# Designing a nanobody against a Secundilactobacillus UspA domain-containing protein

Target sequence: MPEQGNYVVVAMENTKNANRIFKYAIELAEERHKAVYGIYVIDTVQNLPYDEDQWETWIETQEALGTFNMQRHSEMAAEADIRFIWSVMYGDPVRKIARFANLDNVCHLVMGAYGERHLAMDLLGHKVPEILSHVRENVTLVH

Starting nanobody, numbered sequentially along the chain: EVQLVESGGGVVQPGGSLRLSCVASRIIVSLGTVAWYRQTPGNQRDWLATINTYGQTLYADSVKGRFTVSRDNAKNTVYLQMNSLRPEDTALYYCRDYEDDYWGQGTLVTVSS

The predicted pose of the binder on its target:
């Protein structure tokens, strides 16, 4: 399969699955000699607390958790000699992930899949079909 | 309504250096992850480098070691330092904000003796 992009995008989650998803992205990037770009979307459309007074604290907590995971993933990437950078984005994960995956320097999208049944622990799980409907690049779903 | 504005282009001799700047046209727009591209007549835009809000970078092989992307978040500005310029670096240079897909109109770099 011809590859025109310069990096693999991984849609990162702040869940127990994050390390498994990231390891797959690293392995794919190693096989294809590409860098990895992690995107972590804080869902400010559907996941903000009901109480507006808690929004700033909630966002800061999500940022701290995401940054902690990204630092650990940077160590994993360095051990594999794979270049890794990431972004924290805010808004609708469907729009942000699909648009980013469709950038002209992206060759592949890696993200988590929901399991054989509906699982609440996967932040992107229920959004996966909608994301896939907007992505034109190759996609790998990690169970 | 919102555009990115590149500046710093010009004419330089081979082996020379230039620093390009990228800002948003509106002061209230914070730059997210920014990438630099260049385009020669009749060709598609080529990706050169990307920098995220934390200062992490990726480079295309064609410019690695010669170009450095950097940012100053206090000034809401992204820079491209281009060293050891060659005639084949002559192009229109664009910055692009990946978060909301804003582009600039470009700044021309000409490398000739």
């Amino acid at each position: 399969m011809p590859e025109q992009g310069n990096y693999v995008v991984v849609a990162m989650e702040n869940t127990k699955n994050a390390n498994r998803i990231f390891k797959y992205a690293i392995e794919l990037a190693e096989e294809r000699h590409k860098a990895v770009y992690g995107i972590y979307v804080i869902d400010t459309v559907q996941n903000l607390p009901y109480d507006e007074d808690q929004w700033e604290t909630w966002i800061e907590t999500q940022e701290a958790l995401g940054t902690f995971n990204m630092q650990r993933h940077s160590e994993m990437a360095a051990e594999a000699d794979i270049r890794f950078i990431w972004s924290v984005m805010y808004g609708d994960p469907v729009r942000k992930i699909a648009r980013f995956a469709n950038l002209d320097n992206v060759c592949h999208l890696v993200m988590g899949a929901y399991g054989e049944r509906h699982l609440a622990m996967d932040l992107l799980g229920h959004k996966v079909p909608e994301i896939l409907s907007h992505v034109r690049e190759n996609v790998t779903l990690v169970h | 309504e919102v555009q990115l504005v590149e500046s710093g282009g010009g004419v330089v001799q081979p082996g020379g250096s230039l620093r390009l700047s990228c800002v948003a046209s509106r002061i209230i727009v914070s730059l997210g992850t920014v990438a630099w591209y260049r385009q020669t007549p009749g060709n598609q835009r080529d990706w050169l480098a990307t920098i995220n809000t934390y200062g992490q970078t990726l480079y295309a092989d064609s410019v690695k070691g010669r170009f450095t992307v950097s940012r100053d978040n206090a000034k809401n500005t992204v820079y491209l330092q281009m060293n050891s310029l060659r005639p084949e670096d002559t192009a229109l240079y664009y910055c692009r904000d990946y978060e909301d897909d804003y582009w600039g109109q470009g700044t021309l770099v000409t490398v000739s003796s």

All structures and outcomes here come from computational prediction, and real binding may differ.

## CDR2 and the target's strands

Our model estimated that T57→S + L58→F + E99→D diminished binding. In the starting nanobody, CDR2's T57 grazed target I85, and L58 lay against target Y7, A35, R83 and I85. CDR3's E99 made backbone hydrogen bonds to target K96 and R99. The variant could not be placed reliably, so no single replacement could be blamed.

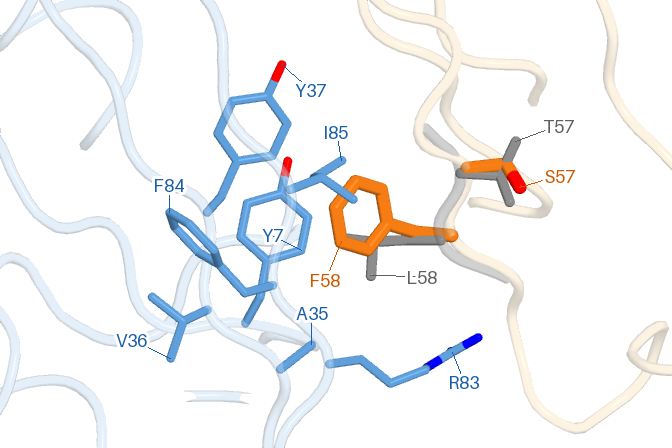
L58→F + T57→S laid onto the earlier pose near target Y7, R83 and I85, with old side chains gray, new ones orange and target residues blue. In every panel, a dashed line is a polar contact in that particular model; some don't hold up in repeat predictions, and the text doesn't count them.

Judged against the incumbent, still the starting design, L58→F alone had a looser predicted hold. Its position on the target was again uncertain. A rigid aromatic ring may fit poorly where the smaller leucine nestled.

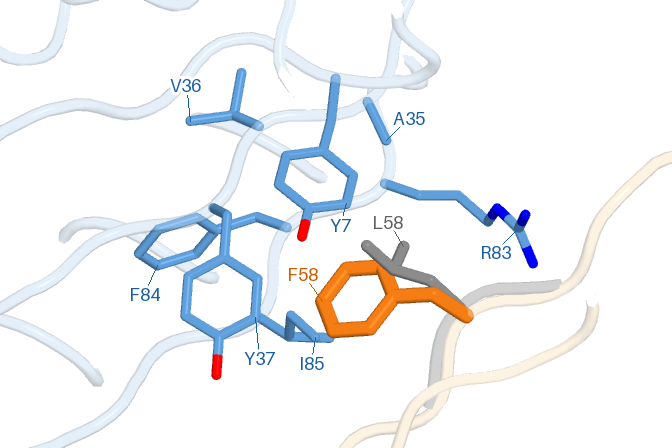
L58→F laid onto the earlier pose, near target Y7, A35, R83 and I85.

## CDR3, CDR1 and the target's helical face

As a variant of the incumbent, D101→E was predicted to be about equally effective. This CDR3 residue rested against target R99 before and after, keeping its negative charge. Nearby, the nanobody's D100 lost its salt bridge to target K96 but gained a backbone hydrogen bond to R99. The incumbent stayed.

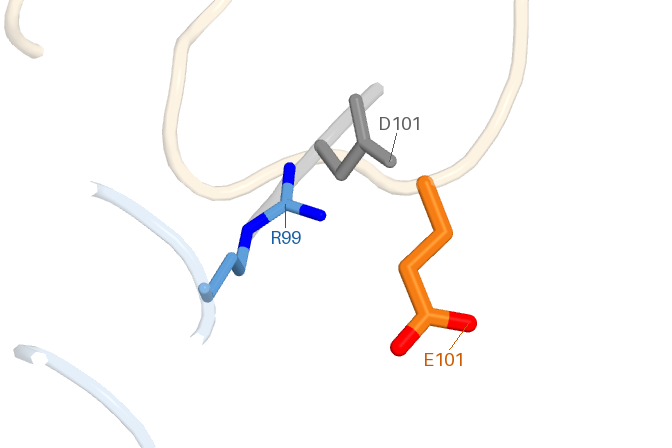
D101→E beside target R99.

The T33→Y variant showed essentially no change in computed affinity and was not kept. In CDR1, threonine had touched target Y37 and hydrogen-bonded to it and to S87. Tyrosine reached target F100 instead, perhaps trading those bonds for nonpolar contact of similar value.

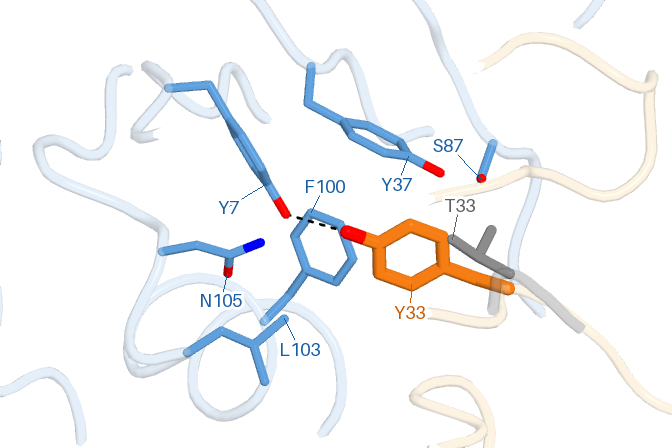
T33→Y among target Y37, S87 and F100.

Predicted binding after D101→N was reduced, and the complex had no dependable arrangement. Asparagine is close to aspartate in size but neutral. Since glutamate had been tolerated, negative charge beside target R99 probably mattered more than length.

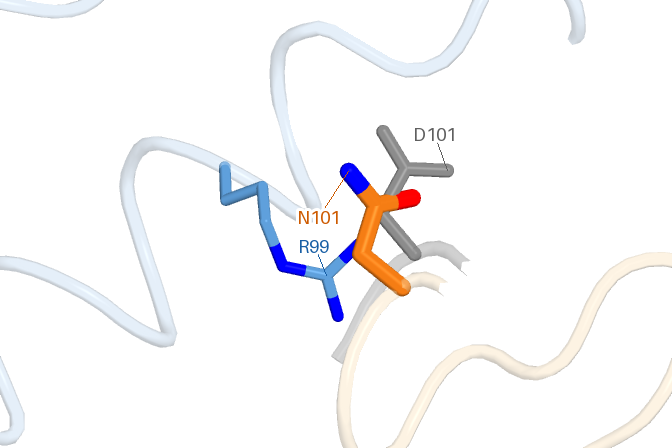
D101→N laid onto the earlier pose, beside target R99.

The prediction for N52→F + Y98→R + D101→E was that binding went down. CDR2's N52 had hydrogen-bonded to the backbone of target W86, which a phenylalanine side chain cannot do. CDR3's Y98 had lain against target F100 and L103, a greasy patch seemingly ill-suited to arginine. The variant had no trustworthy placement, but with D101→E harmless alone, suspicion fell on the other two replacements.

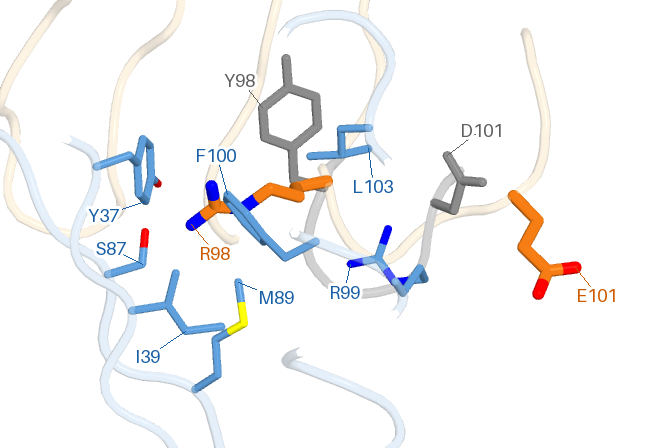
Y98→R + D101→E laid onto the earlier pose, near target R99, F100 and L103.

Our model estimated that Y98→L boosted binding, making this the new incumbent. Leucine kept the backbone hydrogen bond to target R99 and the contacts with F100 and L103, giving up tyrosine's hydrogen bond to N105. That bond was apparently dispensable, and a compact nonpolar side chain may fit the patch better.

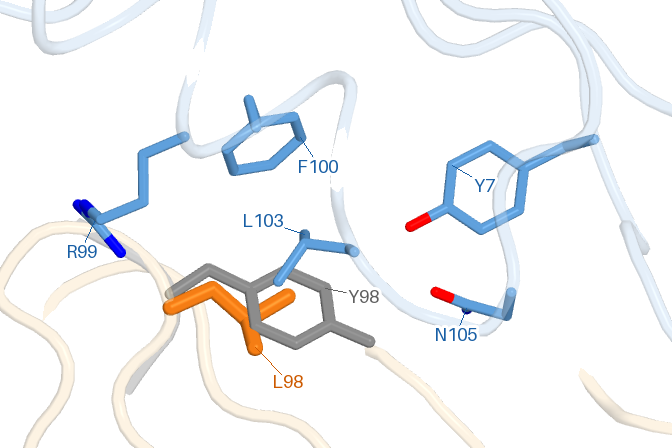
Y98→L among target R99, F100, L103 and N105.

## CDR2 along target R83 to W86

Against that incumbent, T57→W had a firmer modelled hold and was carried forward. Threonine was by now making a backbone hydrogen bond to target R83. Tryptophan preserved it and also leaned against the arginine. A broad aromatic ring can cover arginine's long side chain and attract its charge, which plausibly explains the gain.

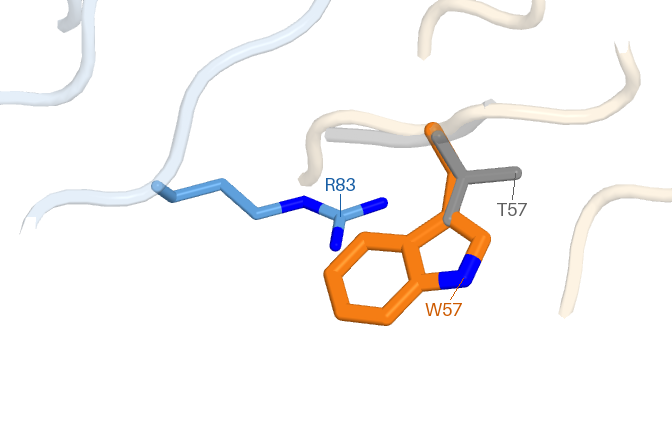
T57→W beside target R83.

Y54→R + Q56→E was predicted to be a stronger binder and became the incumbent. Arginine lay against target W86, as tyrosine had. Glutamate kept glutamine's contact with target I85 and its hydrogen bond to the W86 backbone, but no longer rested against W86. Positive charge beside a tryptophan ring can be favorable, though the contacts did not explain the gain or show which replacement earned it.

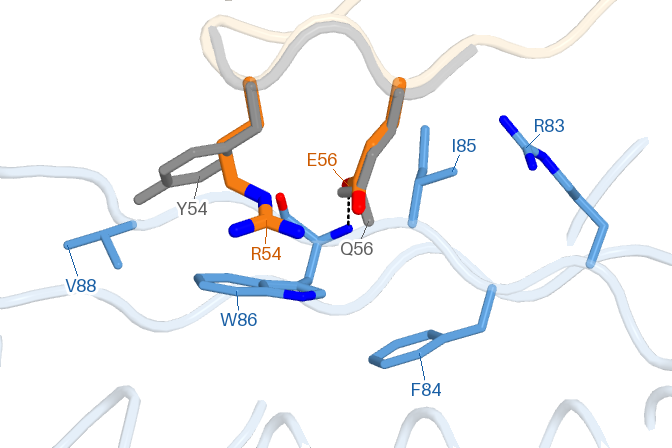
Q56→E + Y54→R near target I85, W86 and V88.

## Across the three loops

The T33→I + R54→K + E99→D variant gained computed affinity, and all three replacements were kept. Isoleucine gave up a hydrogen bond to target Y37 but lay against both Y37 and S87. Lysine stayed against target W86 and added a hydrogen bond to its backbone. Aspartate dropped glutamate's contact with target M89 and made backbone hydrogen bonds to K96 and R99, where glutamate had by then bonded only to K96. Together these apparently outweighed the loss of a salt bridge between the nanobody's D101 and target R99.

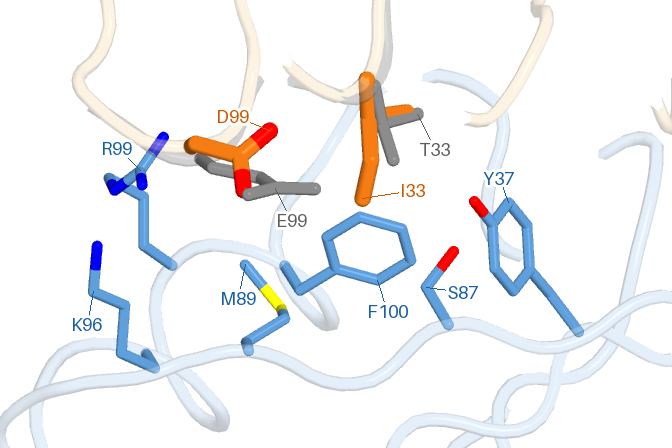
T33→I + E99→D near target Y37, S87, K96 and R99.

Predicted binding after I33→V + T50→I + E56→P was sharply reduced, and the nanobody could not be positioned with confidence. Valine shortened the side chain that had met target Y37 and S87, while isoleucine added bulk where CDR2's T50 had only brushed target Y37 and N105. Proline lacks a backbone NH and restricts the loop, so it may have disrupted position 56's hydrogen bond to target W86. Their separate effects remained unknown.

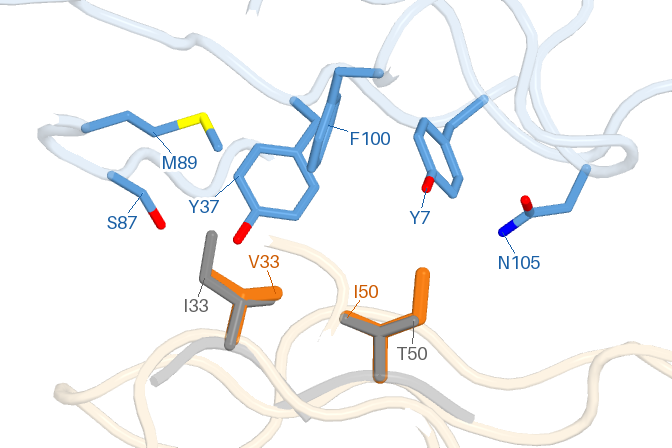
I33→V + T50→I laid onto the earlier pose, near target Y37, S87 and N105.

The prediction for L98→Y + D99→R was that binding went down. Tyrosine regained its hydrogen bond to target N105, but it had already fared worse than leucine. The new arginine lost the backbone hydrogen bond to target K96 and brought positive charge toward K96 and the target's own R99. Both replacements may have contributed.

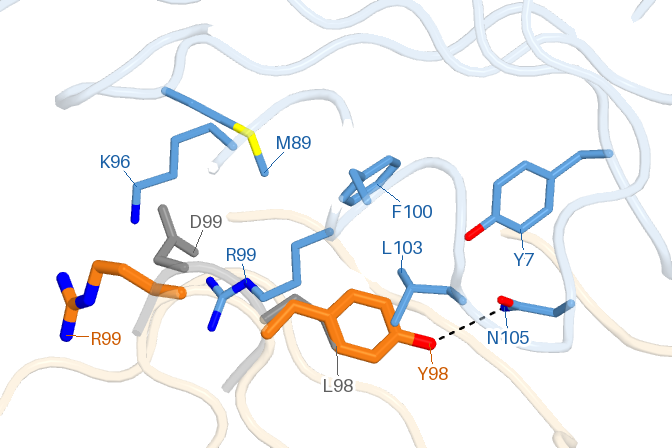
L98→Y + D99→R near target K96, R99, F100 and N105.

## CDR2 and its neighbors

Our model estimated that L58→F diminished binding in this incumbent too. Leucine touched target Y7 and I85, while phenylalanine also reached A35, V36, Y37 and R83. Meanwhile, the nanobody's framework W47 lost contact with target Y7. The extra contacts probably reflected crowding.

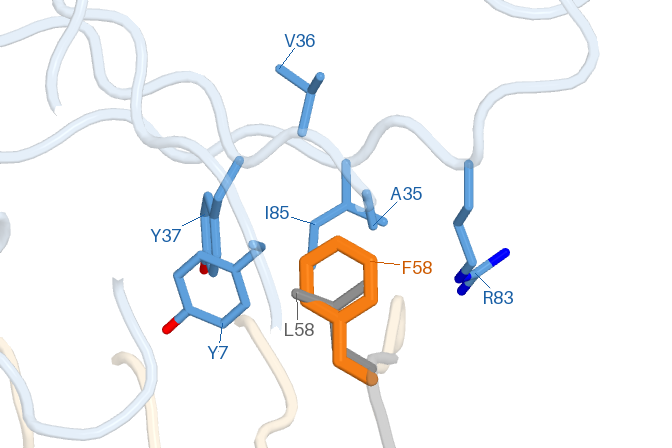
L58→F among target Y7, A35, V36, Y37, R83 and I85.

Judged against the incumbent, I33→A + K54→D + W57→T had a far looser predicted hold. Alanine scarcely reached target Y37 and S87, and aspartate had no consistent contact where lysine had engaged W86. Threonine kept the backbone hydrogen bond to target R83 but no longer covered it. The nanobody's E56 also lost its bond to the W86 backbone. Weakening several contacts at once likely explained the size of the drop.

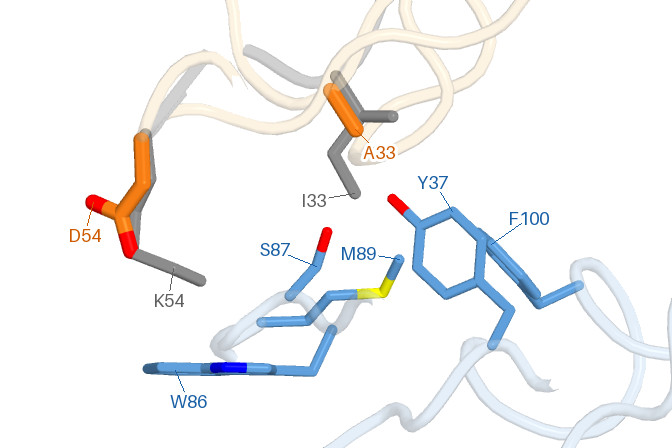
I33→A + K54→D near target Y37, W86 and S87.

K54→E + E56→Q + W57→T was predicted to be a weaker binder. Glutamate at 54, like aspartate, failed to engage the target steadily, while glutamine at 56 preserved the contacts with target I85 and W86. Threonine again gave up the ring's contact with target R83. Positions 54 and 57 were the likelier causes, though this variant did not separate them.

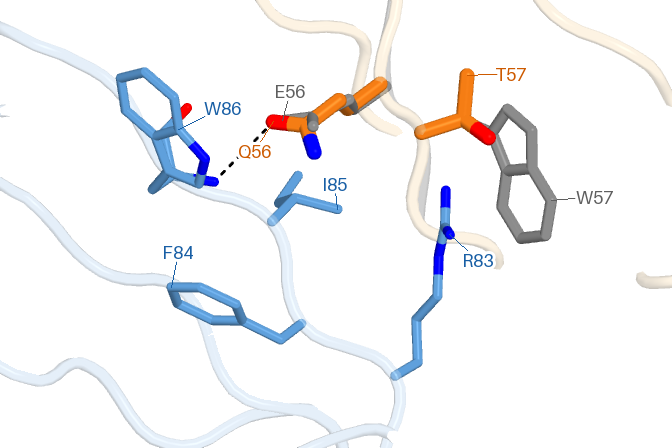
E56→Q + W57→T along target R83 to W86.

## What this target wants from a binder

The best design carried T33→I + Y54→K + Q56→E + T57→W + Y98→L + E99→D. It was predicted to bind far better than the start, with a confidently modelled interface.

Final nanobody: EVQLVESGGGVVQPGGSLRLSCVASRIIVSLGIVAWYRQTPGNQRDWLATINTKGEWLYADSVKGRFTVSRDNAKNTVYLQMNSLRPEDTALYYCRDLDDDYWGQGTLVTVSS

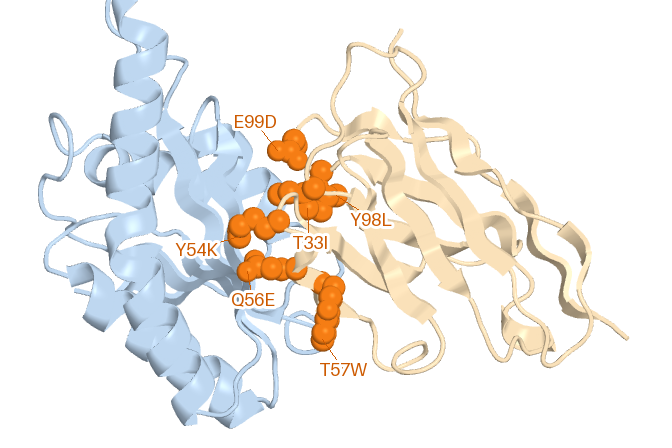
The final complex, with the target pale blue, the nanobody pale orange and side chains that differ from the start as orange spheres.

Along the target's strands, the predictions favor a CDR2 that hydrogen-bonds to the W86 backbone through N52, K54 and E56. They favor tryptophan at 57 against target R83, and leucine at 58 against target Y7 and I85, with framework W47 alongside. Lysine at 54 and isoleucine at 33, which meets target Y37 and S87, are supported only in combination.

At the helical face, the predictions favor compact, nonpolar leucine at 98 against target F100 and L103. They also favor acidic residues at 99 to 101 facing target K96 and R99, with D100 forming a salt bridge to K96.

They disfavor phenylalanine at 58 and loss of the charge at 101. Less certainly, because these came only in groups, they argue against alanine at 33, acids at 54, proline at 56 and arginine at 98 or 99.